# Fitting a nanobody to a small hydrophobic patch ringed with charge

A small hydrophobic patch surrounded by glutamate, lysine and arginine poses an awkward chemical problem. Covering the patch releases water, but the neighbouring charges must either stay solvated or find partners. Such a site was presented by a predicted metal-sulfur cluster biosynthetic enzyme from Methanopyri (MinD N-terminal domain family), possibly just one domain of it. All structures and binding effects described here were calculated, and none was measured in a laboratory.

Target sequence: MPSEEEVLKELKKVKDPHTGLDIVSMRLVEEVNADEENIEVVVRPTNPFCPSALMIVEQVKATLESAFEGVNVDVKLVGHVLTEEEE

Starting nanobody: QVQLVESGGGSVQAGGSLRLSCAASGSTSLIITYGWFRQAPGKEREGVAALDPVEDITYYADSVKGRFTVSLDNAKNTVYLQMNSLKPEDTALYYCAAARAFDIDWDDPSEYDYWGQGTQVTVSA

Predicted complex (target, then binder):
């Protein structure tokens, strides 16, 4: 069963290609929720036009799916022009 | 937003023990490192102990090793500092801090994102 600590440890492996820093330390991760069947991660880029945002979302999903077999992984992107609802 | 509230401070004679608590609330699932710092009058704030529960690592200042123990109760989101064999030089205002980054310098206050208001510990000879 994935814990939020185990998810964070895996997310350390996901780096922003521009900075080389992990996305957790860059404060790009807004939420992590985990239970027996599901992991949800909410990613918010530093600006709404970040060109790497979709690539980061894909890498988060792939990393977590690889680490936690049999668990649904839902990665949401917020605060980006392609997904942003007006606030 | 994370709020940290310390408790457990007080006055004790040298050789005594105290346990400090730091209750964390808010968006606590993103915290990577909890730290304890202290500041005595006329001195700079110094790191005392820290815990990274994600990587399961603890850190201690040389001056407190073997006497102080940091721990976390995940269910309560509460960090503890057990202080044994207390000395007058341990007298200080003790602060709880939390950081969202990996691989920080555990004893550098600028690495921490959130701070409590502190709890006073006074150790008399």
């Amino acid at each position: 069963m994935p814990s939020e600590e185990e998810v964070l440890k895996e997310l350390k492996k996901v780096k922003d290609p521009h900075t080389g820093l992990d996305i957790v330390s860059m404060r790009l991760v807004e939420e992590v929720n985990a239970d027996e069947e599901n992991i949800e991660v909410v990613v918010r880029p530093t600006n709404p036009f970040c060109p790497s945002a979709l690539m980061i979302v894909e890498q988060v999903k792939a990393t977590l799916e690889s680490a936690f077999e049999g668990v649904n992984v839902d990665v949401k992107l917020v605060g980006h022009v392609l997904t942003e609802e007006e606030e | 937003q994370v709020q940290l509230v310390e408790s457990g401070g007080g006055s004790v004679q040298a050789g005594g023990s105290l346990r400090l608590s730091c209750a964390a609330s808010g968006s606590t699932s993103l915290i990577i490192t909890y730290g304890w710092f202290r500041q005595a009058p006329g001195k700079e704030r110094e790191g005392v102990a820290a815990l990274d529960p994600v990587e399961d690592i603890t850190y201690y200042a040389d001056s407190v090793k073997g006497r102080f123990t940091v721990s976390l109760d995940n269910a309560k989101n509460t960090v503890y500092l057990q202080m044994n064999s207390l000395k007058p030089e341990d007298t200080a205002l003790y602060y709880c801090a939390a950081a969202r980054a990996f691989d920080i310098d555990w004893d550098d206050p600028s690495e921490y994102d959130y701070w409590g208001q502190g709890t006073q510990v006074t150790v008399s000879a």

Residues are numbered sequentially along each chain, without an antibody numbering scheme. The target offered L8 and V24 on helices, close to E5, K9, K12 and S25, followed by a loop carrying R27 and V29 and a strand beginning at E30. Each variant was made from the current lead and compared with it. At first, that was the starting nanobody.

## The central patch and its rim

The mutation F102T altered a CDR3 residue that packed against target K12 and V24 and made a backbone hydrogen bond to target S25. The predicted effect was strongly negative, and no reliable binding pose emerged. Threonine probably could not cover the valine and the lysine's hydrocarbon stem as a phenyl ring did.

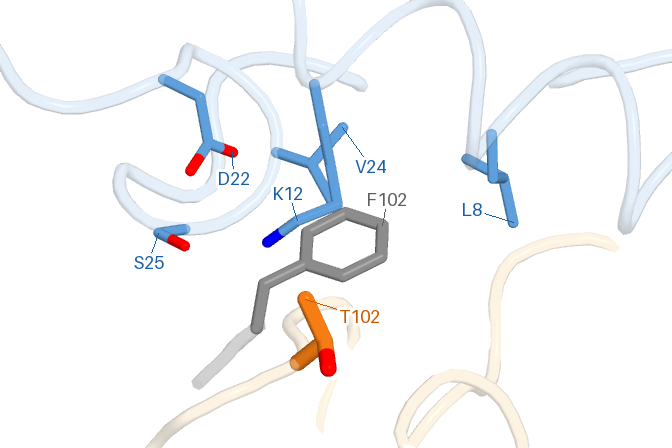
F102T is shown with target L8, K12, D22, V24 and S25, with the old side chain gray, the new one orange and target residues blue. Here and below, any dashes link polar atoms that lie close in one sampled model; the text follows the consensus of the predictions, so the two can differ.

In CDR1, L30 rested against target E30 and was exchanged for an aromatic residue in L30F. This variant came out far behind in the prediction and could not be placed with confidence. The rigid ring may have been too broad for the space that leucine occupied.

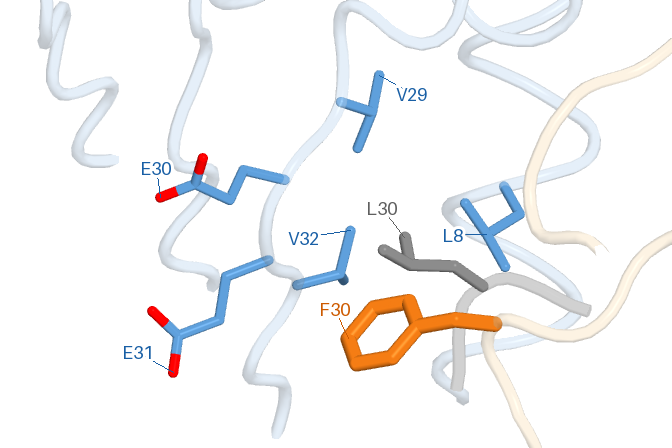
L30F is shown among target L8, V29, E30, E31 and V32.

L30K put a positive charge at the same contact with target E30. Predicted binding was much weaker, with no dependable model of the complex. A nearby glutamate did not guarantee a useful salt bridge, and leucine's compact, nonpolar shape apparently mattered more.

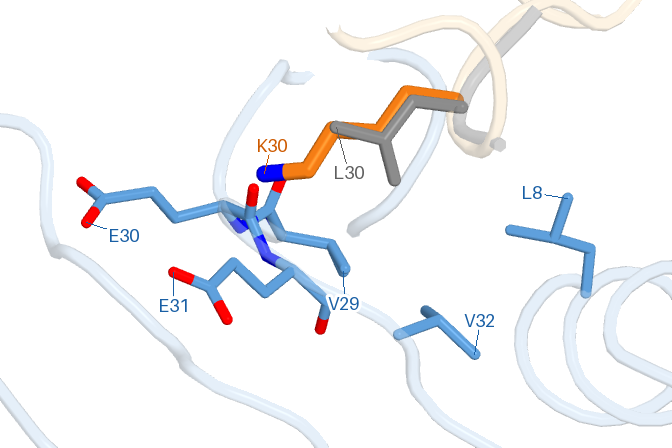
L30K, laid onto the earlier design's pose, appears with target L8, V29, E30, E31 and V32.

CDR3 residue A101, which lay against target S25, gained two methyl groups in A101V. The calculation strongly disfavored this mutation and left the binding mode uncertain. The loop may have approached the target too closely to admit anything larger than alanine.

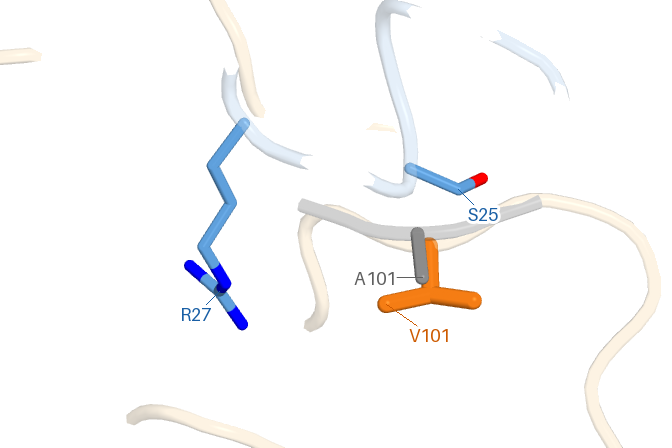
A101V is shown beside target S25 and R27.

Its neighbour R100 packed against target R27 and donated a hydrogen bond to the backbone of target V29. With R100Y, the modelled interaction became far weaker, and no convincing pose was found. Tyrosine could in principle pack against an arginine, but it probably lacked the flexible reach to satisfy the backbone as well.

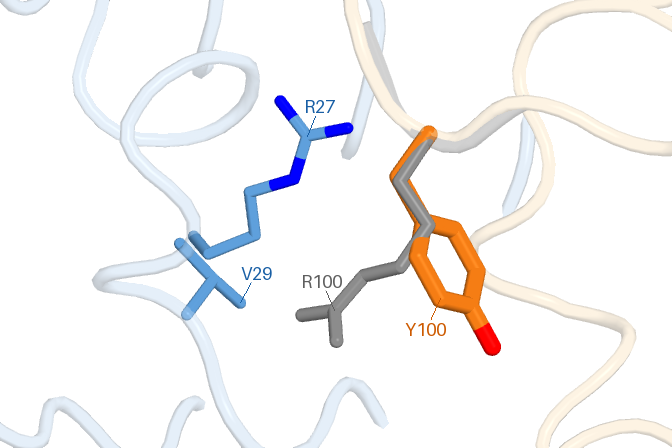
R100Y, laid onto the earlier design's pose, appears with target R27 and V29.

L30W introduced the largest aromatic side chain where leucine touched target E30. The predicted effect was sharply negative, and the complex was again poorly defined. Like the phenylalanine result, this suggested that extra hydrophobic area was of no use in the wrong shape.

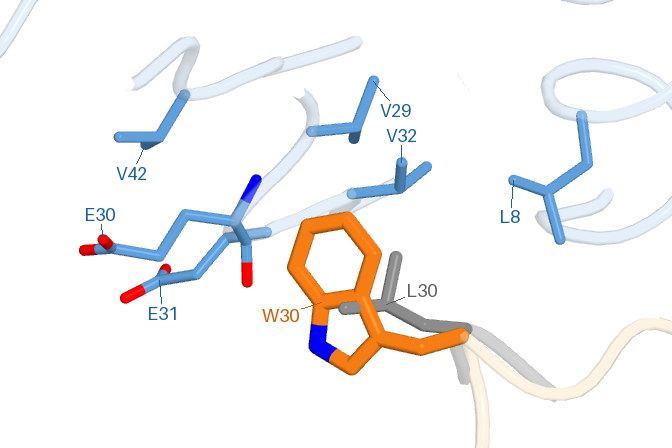
L30W, laid onto the earlier design's pose, appears with target L8, V29, E30, E31, V32 and V42.

## The flanks of CDR1

Y34R replaced a CDR1 tyrosine that had no steady contact with the target. Predicted binding was stronger, and this variant became the current lead. The arginine made no steady contact either, but the interface shifted elsewhere. Binder T28 now packed against target E31 and hydrogen-bonded to it, while binder L30 formed a backbone-to-backbone hydrogen bond with target E30. Three contacts disappeared: binder I32 with target V24, the salt bridge from binder E55 to target K12, and the hydrogen bond from binder N74 to target E5.

The effect was presumably indirect, perhaps a repositioning of CDR1 toward the target's strand. The contacts did not reveal how arginine brought this about.

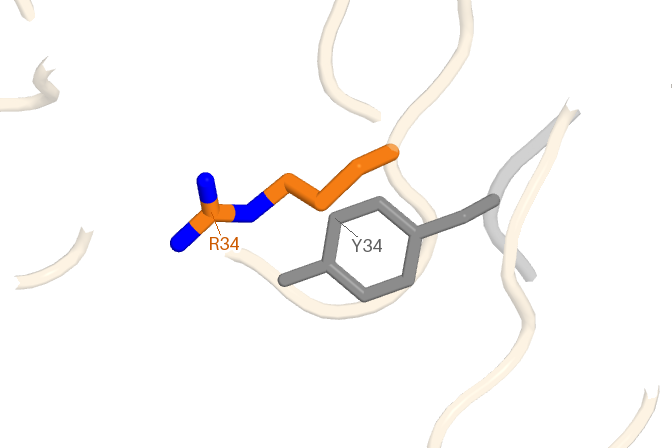
Y34R is shown alone, since no target residue is close enough to be drawn.

In the new lead, T28V exchanged the hydroxyl of the threonine bonded to target E31 for a methyl group. The variant fell far behind in the prediction. Valine made no steady target contact, and binder L30 lost both its backbone bond to target E30 and its packing on target V29, merely resting against E30 instead. Because threonine and valine are nearly the same size, the hydroxyl was the likely anchor for this stretch of CDR1.

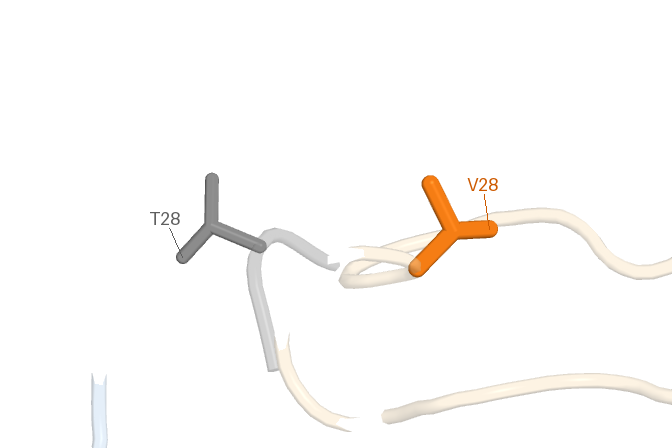
T28V is shown with the old binder laid onto the new pose and no target residue near enough to draw.

## The target's loop and strand edge

CDR3 residue D113 packed against target R27 and formed a salt bridge with it. D113S substituted a small, neutral side chain. It was heavily disfavored by the calculation, which produced no trustworthy pose. Serine could accept a hydrogen bond but could not balance the arginine's charge, a likely cause of the loss.

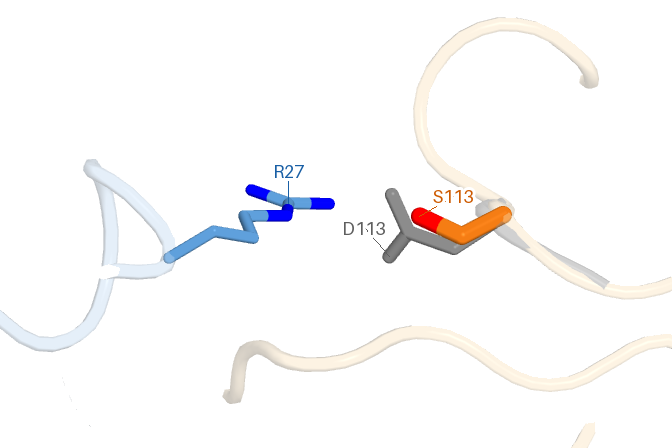
D113S, laid onto the earlier design's pose, appears with target R27.

D113T offered a hydroxyl and a methyl group in place of the same salt bridge to target R27. Predicted binding was again much weaker, and the nanobody's placement was uncertain. Together, the two variants suggested that polarity alone could not replace the carboxylate.

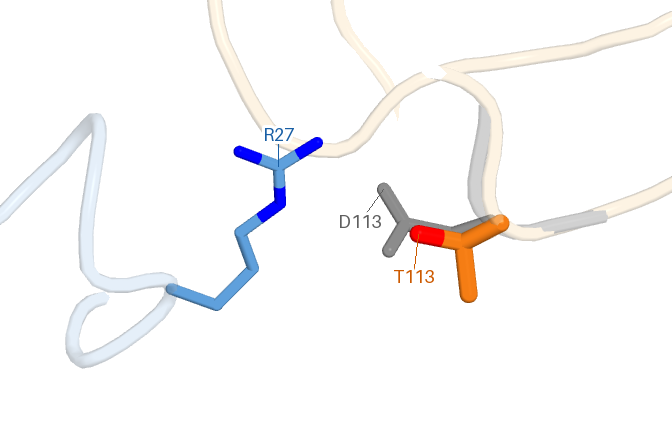
D113T, laid onto the earlier design's pose, appears with target R27.

L30V shortened the leucine, which in the current lead packed on target V29 and shared a backbone hydrogen bond with target E30. The modelled interaction weakened greatly. Valine touched E30 without that bond, binder T28 lost its contacts with target E31, and binder R100 lost its bond to the backbone of target V29. A shorter side chain, branched next to the main chain, may have been unable to hold CDR1 against the strand.

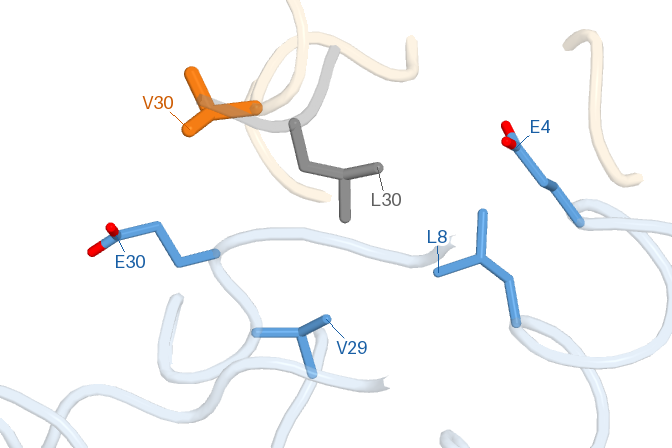
L30V is shown with target E4, L8, V29 and E30.

R100L put a nonpolar residue in place of the arginine, which now hydrogen-bonded to the backbone of both target R27 and V29 while packing on R27. The predicted effect was large and negative, with no credible pose. Leucine has no side-chain donor, so the loop's carbonyl groups probably went without a partner.

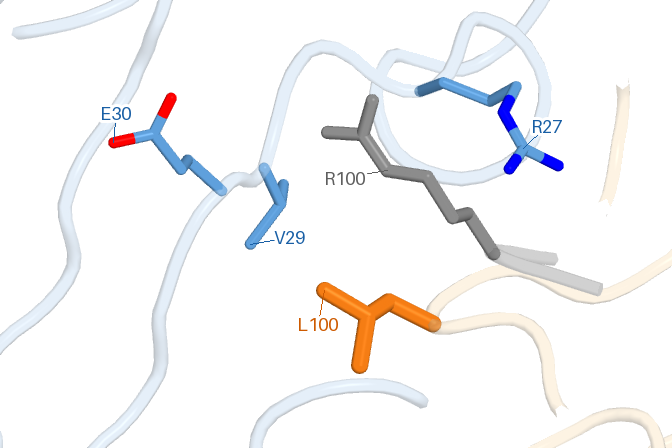
R100L is shown with target R27, V29 and E30.

L30I kept the size of the leucine lying against target V29 and bonded to target E30, but moved its branch point. This variant came out far behind in the prediction. Like valine, isoleucine packed on E30 without the backbone bond, and binder T28 lost its hold on target E31. Since volume and hydrophobicity were essentially unchanged, the position appeared to depend on leucine's particular shape.

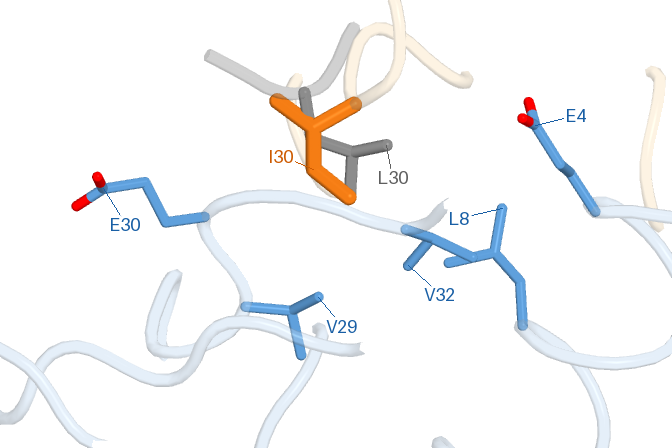
L30I is shown with target E4, L8, V29, E30 and V32.

## Packing across the three CDRs

CDR1 residue S29 only grazed target E30, and S29I made it larger and nonpolar. The calculation favored the mutation, which was carried forward with Y34R in the current lead. Isoleucine packed against E30, binder L30 moved from target V29 to target L8, and binder D103 gained packing against target K12. The new side chain probably covered the glutamate's methylene groups and helped seat the adjacent leucine on the hydrophobic patch.

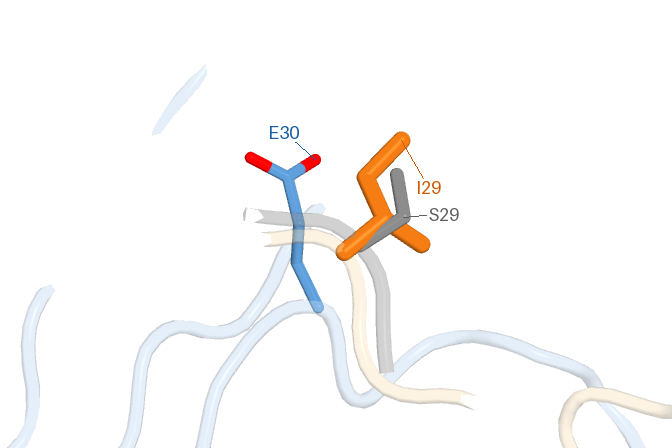
S29I is shown beside target E30.

In this lead, binder A101 packed against target V24, and A101L presented a longer hydrophobic side chain there. Predicted binding was far weaker, and no well-defined complex resulted. Although leucine and valine are chemically compatible, there was probably too little room.

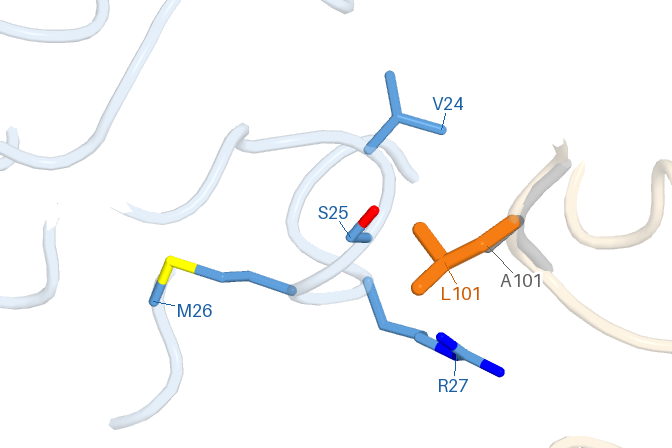
A101L, laid onto the earlier design's pose, appears with target V24, S25, M26 and R27.

A101Q brought a flexible, polar side chain to the same contact with target V24. It too was strongly disfavored by the calculation, leaving the pose unresolved. Similar outcomes for polar and nonpolar replacements pointed to size as the limitation.

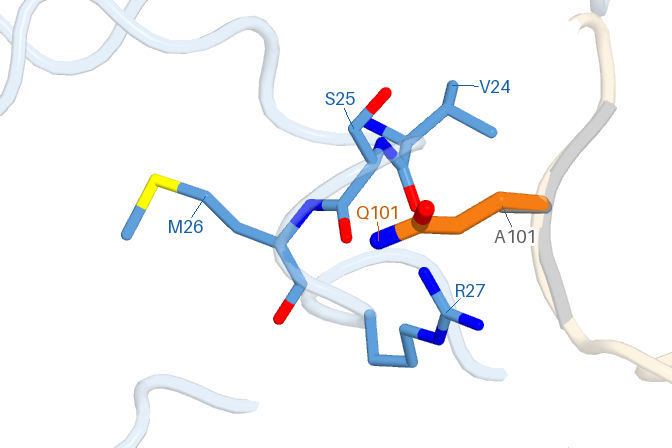
A101Q, laid onto the earlier design's pose, appears with target V24, S25, M26 and R27.

R100E reversed the charge of the residue bonded to the backbone of target R27 and V29. The modelled interaction became much weaker, with no reliable docking arrangement. Glutamate might have seemed a natural partner for R27, but it cannot donate hydrogen bonds to carbonyl groups, and target E30 may have repelled it. Arginine's long reach and multiple donors offered an explanation consistent with the tyrosine and leucine variants too.

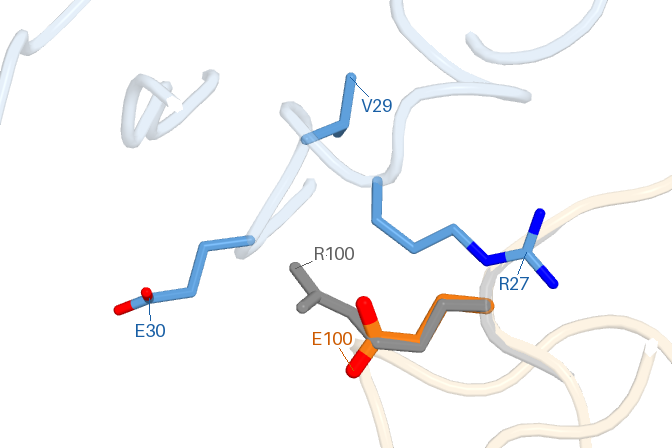
R100E, laid onto the earlier design's pose, appears with target R27, V29 and E30.

In CDR2, P53L replaced a proline that had only marginal contact with target E5. The predicted effect was strongly negative. Leucine was just as marginal, while binder F102 gained packing on target K9 and binder D103 lost it on target K12. These small shifts did not explain so large an effect, though proline may have been maintaining the shape of the loop.

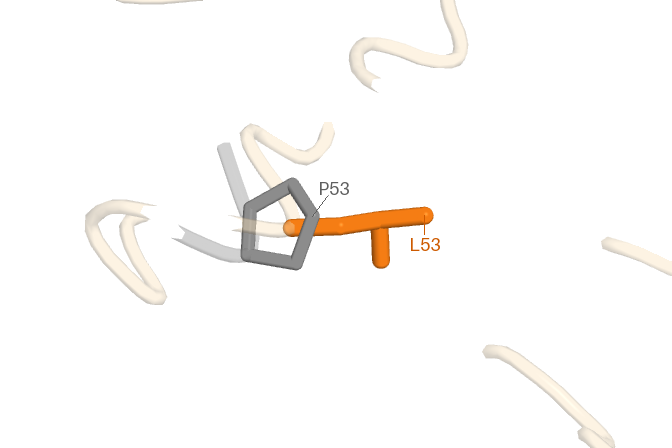
P53L is shown alone, as no target residue lies close enough to be drawn.

A101W placed an indole ring where alanine touched target V24. The variant finished far behind in the prediction and had no convincing binding mode. Crowding was once more the likely reason, as every replacement tried here was larger than alanine.

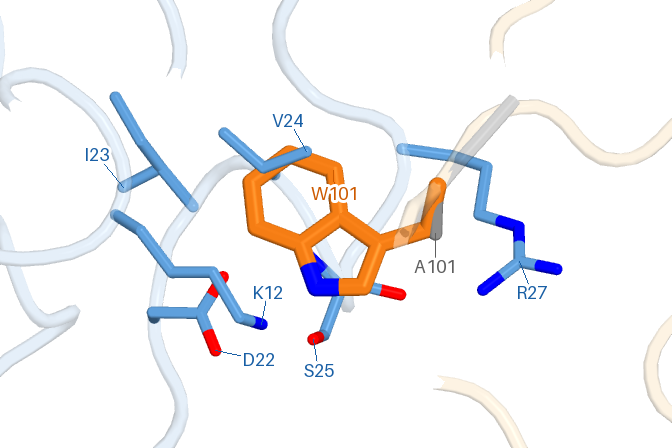
A101W, laid onto the earlier design's pose, appears with target K12, D22, I23, V24, S25 and R27.

## The interface as a whole

The best design combined Y34R and S29I. Its predicted binding was much stronger than that of the starting nanobody, and its interface was modelled with confidence.

Final nanobody: QVQLVESGGGSVQAGGSLRLSCAASGSTILIITRGWFRQAPGKEREGVAALDPVEDITYYADSVKGRFTVSLDNAKNTVYLQMNSLKPEDTALYYCAAARAFDIDWDDPSEYDYWGQGTQVTVSA

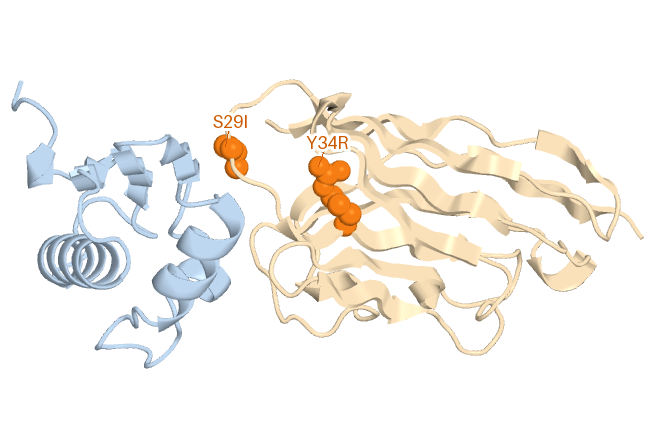
The whole final complex is shown with the target pale blue, the binder pale orange and the side chains that differ from the start as orange spheres.

On the target's helices, the predictions favored close hydrophobic packing. Binder L30, I32, V54 and F102 converged on target L8, and F102 also covered target K12 and V24, although I32 and V54 were never varied. Position 102 preferred its aromatic ring to threonine, position 30 preferred leucine to every alternative tried, and position 101 preferred a small alanine against target V24.

Along the target's loop and strand, the predictions favored specific polar partners: arginine at binder position 100 for the backbone of R27 and V29, aspartate at 113 for the charge of R27, and threonine at 28 for E31. Backbone hydrogen bonds from binder L30 to target E30 and from binder E111 to target R27 accompanied them. Isoleucine at binder position 29 added packing on target E30, and arginine at 34 and proline at 53 were preferred despite little or no direct contact.

The changes to avoid, according to these predictions, were enlarging binder position 101, reshaping the leucine at 30, removing the ring at 102 or the proline at 53, and giving up the polar groups at 28, 100 and 113. Placing an opposite charge near a charged target residue was also disfavored when it displaced good packing or backbone hydrogen bonds.